User: The target is an oxidoreductase from Pseudomonadota: MDILVNNSGVYEFASIDEITEEHFYRLFNINVLGTLLTTQAAAKHLGDGGSVINISSAVSRITPPNSAVYTGTKGAVDAITGSLARELGPRKIRVNAINPGLIETEGTKTANVVGSEMEQFIISQTPLGRSDQVQDIAPLAVFLASDDARWLTGETLIASDGLR

The starting minibinder is: GRRPRIALQLDYADAESKARFRSRESLRAFLRDVLDGLRPDSANPLAAAIIRAFGVEPDDVAVVTIGGRTVQVADDDDDIRAILAR

Predicted structure:
Amino acid sequence: MDILVNNSGVYEFASIDEITEEHFYRLFNINVLGTLLTTQAAAKHLGDGGSVINISSAVSRITPPNSAVYTGTKGAVDAITGSLARELGPRKIRVNAINPGLIETEGTKTANVVGSEMEQFIISQTPLGRSDQVQDIAPLAVFLASDDARWLTGETLIASDGLR
Amino acid sequence: GRRPRIALQLDYADAESKARFRSRESLRAFLRDVLDGLRPDSANPLAAAIIRAFGVEPDDVAVVTIGGRTVQVADDDDDIRAILAR
């Protein structure tokens, strides 16, 4: 076992008035507990030079409204990344996060997130002037897993075209 | 060099997904579909892009997590079913 990628990310948005216990547990069980349990299982098999890469989100920094539960899960993933990096460092296992912005996918197009006024506002705040694509993020995972990143652990890499 | 062994967390927690992943062969078929981009309704297009960027095959994916349950590709079918039933 050389690489763990924690890429599970259910996102659902709800205002403070709409949050339910079911919504909270669904998002936290997958995004936070799932990250911990997968890492627990994989750590038994990760050797020297092992790399754990957590897919978080730029929302942990942007903190948009109507996202408290989802944003909370990604804030937890960022904190967990730091804690596990310190714990697993003596085993020569590195733990880092990638925090993408709004990624253009068929799902986000179908849900009218891409092409919306919200997307246009996000784009207007980004120096590179477009949404993320999966091809922008995937090579960062390869880099973080490589020996070129051997001195990076506990880091959260914001990959959102400068949106913070 | 040796191709890297990758563990992957996925979002498939429903009963249909658990029924689909009851054997090593069904896990490999699913991972092949993800790698080949044959799941346009996939919740994990970034996962597919990451796996392709690593240049790995389904047999290089050693661990899959489904609904908080961790399945190793090396597990036999009885173990897979027992794990996913919990």

Reply: The structures, and whether a swap strengthens, weakens or preserves binding, are computed rather than measured.

User: Were the binder to carry R5K/Q9A/I50L, how would it fare against the starting template?

Reply: Likely worse. In the template, binder Arg5 and Gln9 pair with the target's backbone, Gln9 also contacts target Ser8 and Thr38, and binder Ile50 nestles against target Val5, Ala138 and Ala141. The variant cannot be placed reliably, and no single swap can be blamed.

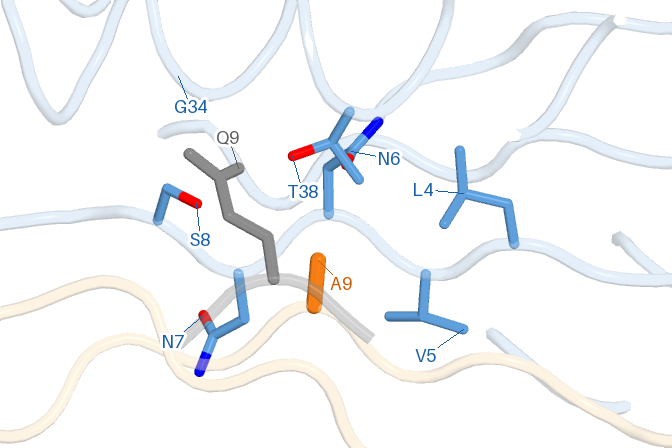
Q9A near target Val5, Ser8 and Thr38, with the old side chain gray, the new one orange and target residues blue. Dashes in these pictures mark polar contacts in a single prediction; the text follows the consensus of the predictions, so the two can differ.

User: So if I introduce P4H/D11L/A47Q, does binding go down?

Reply: Yes, it is predicted to drop. Binder Pro4 rests on target Ile3, Asp11 hydrogen-bonds to target Ser8, and Ala47 grazes target Asn7. A leucine side chain cannot make that bond, which may contribute, but the new pose is uncertain.

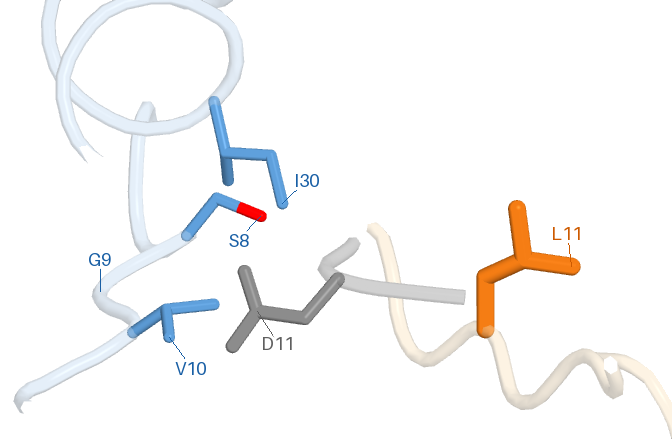
D11L, overlaid on the template's pose, near target Ser8, Val10 and Ile30.

User: Suppose someone swaps in A62E. Is that an upgrade?

Reply: No, more of a wash in the predictions. Binder Ala62 only brushes target Met1, and the glutamate finds no lasting contact.

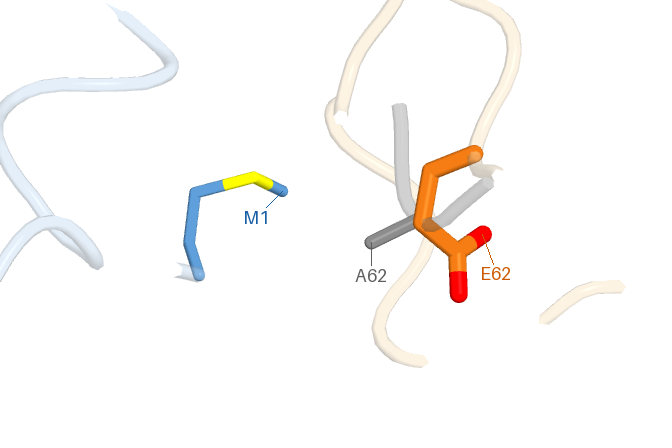
A62E beside target Met1.

User: How would N44D/F54L/T70V fare against the template?

Reply: Likely on par, so it is not kept. Binder Asp44 turns a glancing contact with target Asn7 into a hydrogen bond. Leu54 keeps target Ile3 and Val142 but loses Ala141 and Ala145, while binder Ala53 leaves target Ala138 and position 70 stops grazing target Leu37. Gain and losses may cancel.

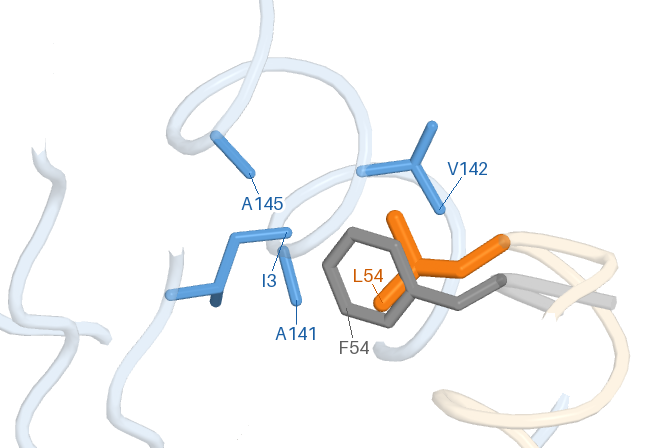
F54L among target Ile3, Ala141, Val142 and Ala145.

User: If I introduce R2Q/D11M/L46N, does binding fall?

Reply: Yes, predicted binding falls. The swaps remove the side chains behind a salt bridge to target Asp2, a hydrogen bond to target Ser8, and hydrophobic contact with target Val134 and Ile137. Polar asparagine plausibly suits that greasy patch poorly, though no dependable pose confirms it.

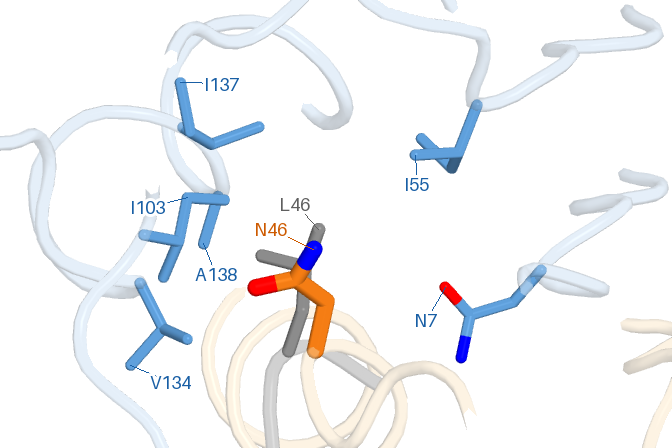
L46N near target Ile55, Val134 and Ile137.

User: Suppose Q9L goes in alone. An upgrade?

Reply: No, a predicted downgrade, with the new contacts unresolved. Binder Gln9 lies against target Ser8 and Thr38, and these polar neighbors may prefer its amide to a branched hydrocarbon.

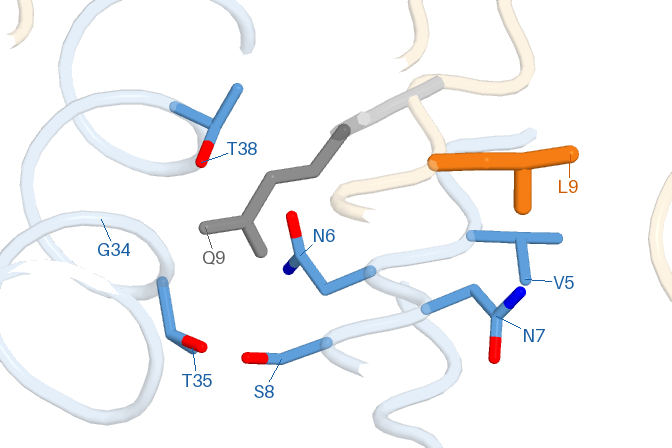
Q9L near target Val5, Ser8 and Thr38.

User: Were the binder to carry R5S/L8V/L46A, how would it compare?

Reply: Likely worse. Binder Arg5 bonds with target Asp2 and Ile3, Leu8 meets target Val5, and Leu46 covers target Val134 and Ile137. Shorter side chains probably bury less surface, but the variant's placement is unclear.

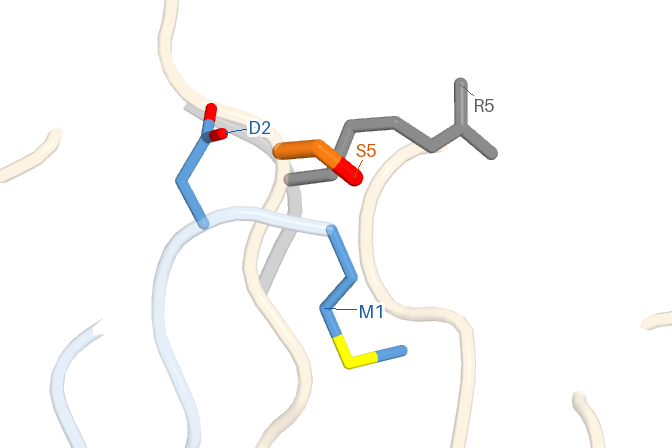
R5S beside target Met1 and Asp2.

User: So with P4H/R5F/N44H, does binding go down?

Reply: Yes, it is predicted to drop sharply. Aromatic rings replace binder Pro4 and Arg5, by target Asp2 and Ile3, and binder Asn44, by target Asn7. They might disturb the strand pairing, but without a trustworthy pose the cause stays open.

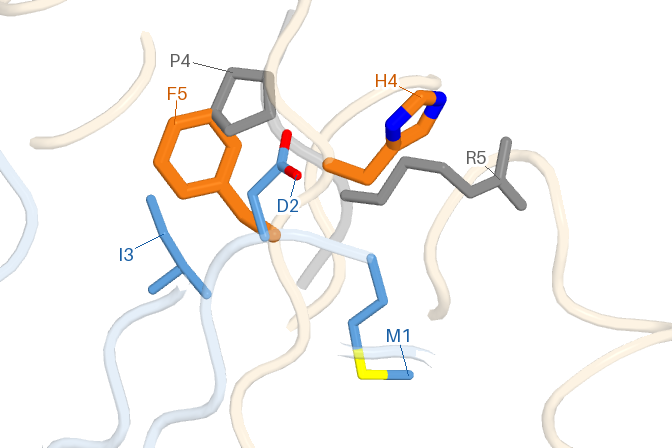
R5F and P4H near target Met1, Asp2 and Ile3.

User: Suppose someone swaps in P4R/I51L/V63Q. Would that be an upgrade?

Reply: Yes, a predicted upgrade, and it becomes the template. Binder Val63 has no stable contact, whereas Gln63 reaches target Met1, Ala41 and Ala42 and hydrogen-bonds to the backbone of Thr38 and Ala42. Binder Arg4 still meets target Ile3, and position 51 stays off the interface. Glutamine's length and polar tip are the likeliest explanation, though that swap is not isolated.

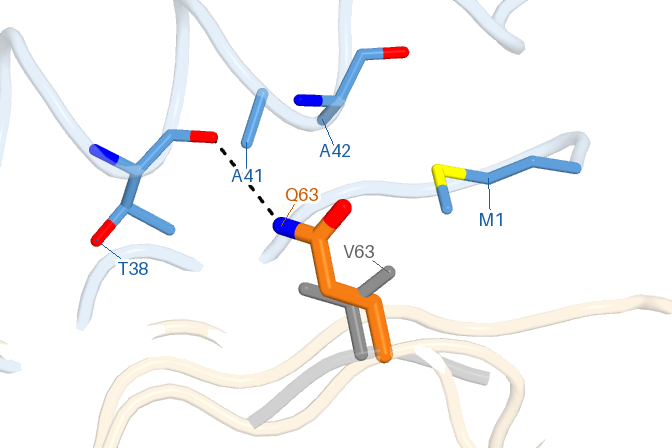
V63Q with target Met1, Thr38, Ala41 and Ala42.

User: How would L8I fare against this new template?

Reply: Likely better, and it is carried forward. Binder Leu8 sits against target Val5, while Ile8 only skims target Leu4 and Val5. Binder Gln9 gains a hydrogen bond to the backbone of target Asn7, and Thr65 loses its packing against target Thr38. Isoleucine's preference for strands may help; the contacts give no clear explanation.

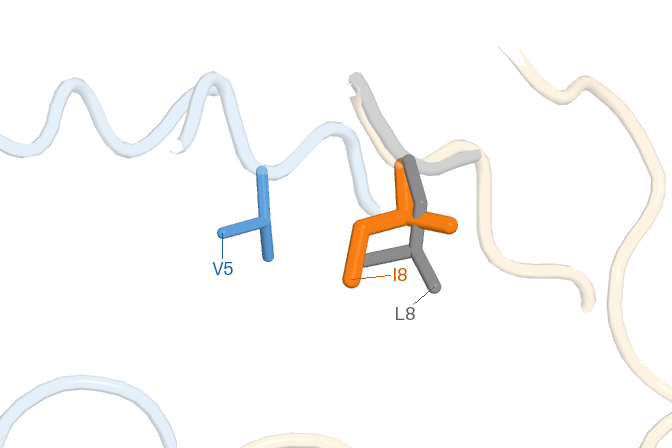
L8I beside target Val5.

User: If I introduce A7R/D11M/Q72N, does binding drop?

Reply: Yes, steeply, by prediction. Binder Arg7 keeps alanine's backbone pairing and its contacts with target Met1 and Leu4, while positions 11 and 72 lose faint contacts. Binder Gln9 also lets go of target Asn6 and Asn7, and Leu46 of target Ile55. The bulky arginine may be nudging the interface out of place.

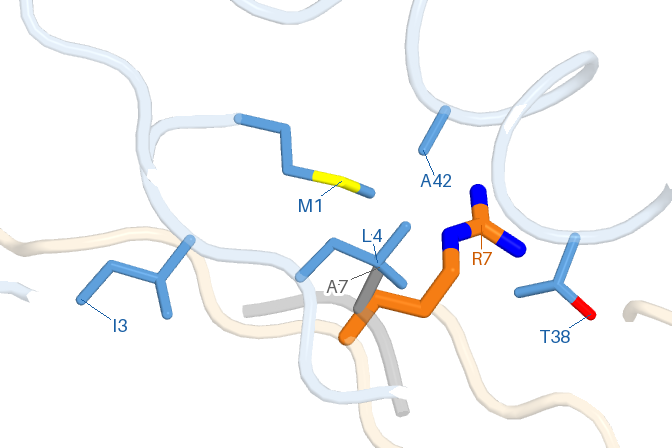
A7R near target Met1, Leu4, Thr38 and Ala42.

User: Would swapping in Y12H/I50V/F54S be an upgrade?

Reply: No, a large predicted downgrade. Binder Val50 keeps target Ala138 and Ala141 but loses Val5 and Ile55. Where Phe54 covers target Ile3, Ala141, Val142 and Ala145, serine merely grazes Val142. Binder Pro45 and Ala53 lose contacts too, and position 12 stays unengaged. The helix probably no longer fills the hydrophobic surface.

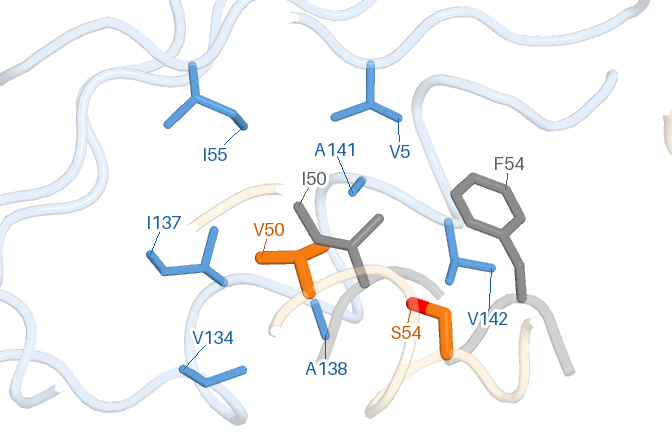
I50V and F54S facing target Val5, Ile55, Ala141 and Val142.

User: Were the binder to carry N44D/A62E/V73L, how would it do?

Reply: Likely better, and it becomes the template. Faint contacts firm up: binder Asp44 hydrogen-bonds to target Asn7, and Glu62 lies against target Met1 and bonds to its backbone. Position 73 stays unengaged. Both acidic swaps appear in earlier neutral steps, so any benefit from them may depend on the surrounding sequence.

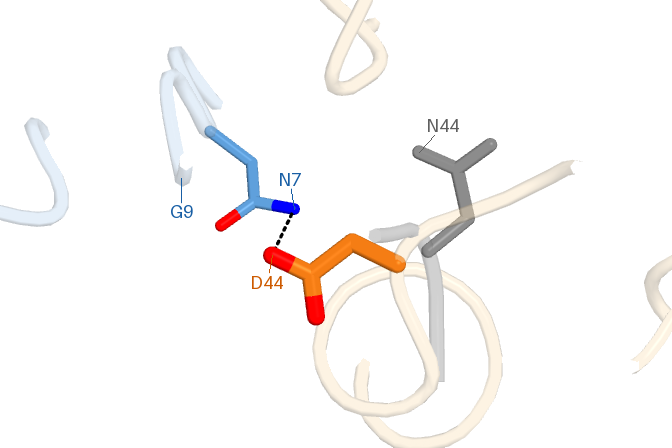
N44D near target Asn7 and Gly9.

User: So if I introduce T65S, does binding go down?

Reply: No, it is expected to hold steady, and the template stays. Binder Ser65 keeps threonine's hydrogen bond to target Thr38 and adds some packing there, suggesting either hydroxyl serves.

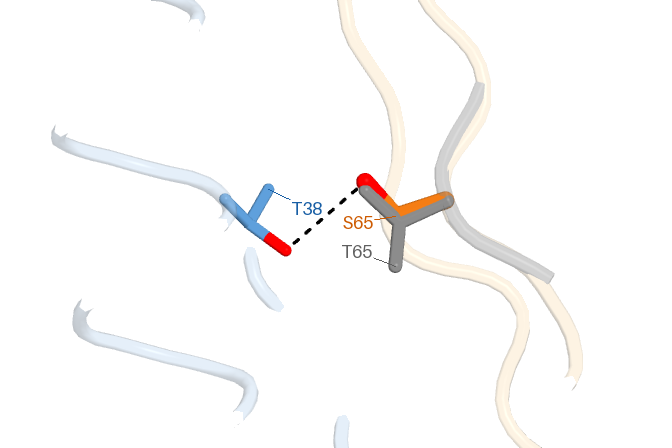
T65S beside target Thr38.

User: Suppose someone swaps in I8L/V64L/T65S. An upgrade?

Reply: No, a predicted wash, so it is not kept. Binder Leu8 regains target Val5, Ser65 settles against target Thr38, and position 64 stays off the interface. Binder Asp11 picks up target Gly9 and Val10, while Arg2 loses its salt bridge to target Asp2. The gains may offset that loss and the reversal at position 8.

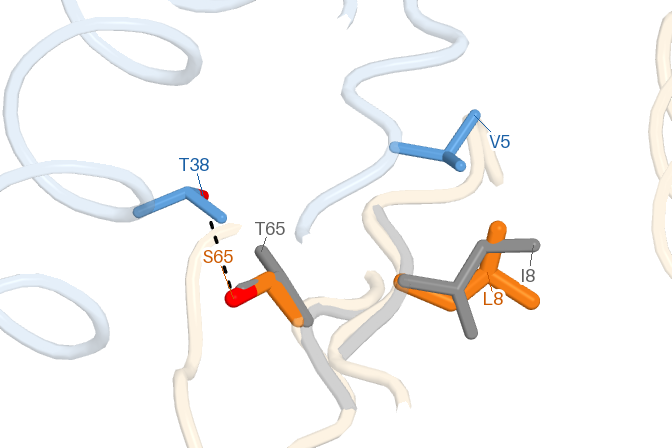
I8L and T65S with target Val5 and Thr38.

User: How would A7V/I8L/Q63T fare against the template?

Reply: Likely far worse, with no reliable pose. Branched valine may crowd the spot where binder Ala7 meets target Met1 and Leu4, and threonine is probably too short for Gln63's bonds to target Thr38 and Ala42. I8L is tolerated in the previous step, so it seems the lesser suspect.

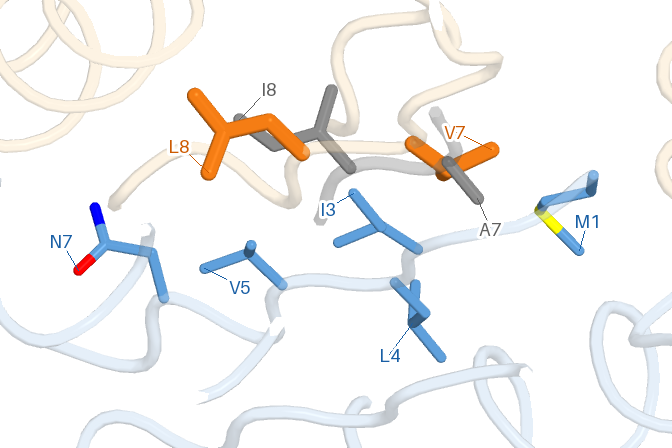
A7V and I8L near target Met1, Leu4 and Val5.

User: Which design comes out best?

Reply: The one carrying P4R/L8I/N44D/I51L/A62E/V63Q/V73L, which has a confidently modelled interface and is predicted to bind far better than the start: GRRRRIAIQLDYADAESKARFRSRESLRAFLRDVLDGLRPDSADPLAAAILRAFGVEPDDVEQVTIGGRTVQLADDDDDIRAILAR

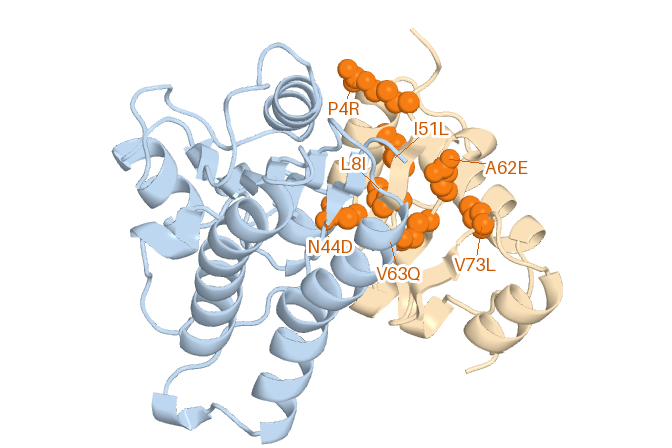
The final complex, target pale blue and binder pale orange, with side chains that differ from the start as orange spheres.

User: What does this target want from a binder?

Reply: The predictions favor a strand, binder residues 5 to 9, paired with the backbone of target Asp2, Ile3 and Val5, with small alanine at 7, isoleucine at 8 and glutamine at 9. Beside it, they favor large hydrophobic side chains at binder 46, 50 and 54, covering target Ile3, Val5, Ile55 and the helix from Val134 to Ala145.

Around that core, the favored design is polar: binder Arg2 pairs with target Asp2, Asp44 with target Asn7, Glu62 with target Met1, Gln63 with the target backbone at Thr38 and Ala42, and a hydroxyl at 65 with target Thr38.

The predictions argue against leucine at binder 9. Less directly, since those swaps come in groups, they also disfavor bulk at 7, small or polar residues at 46, 50 and 54, and a short side chain at 63.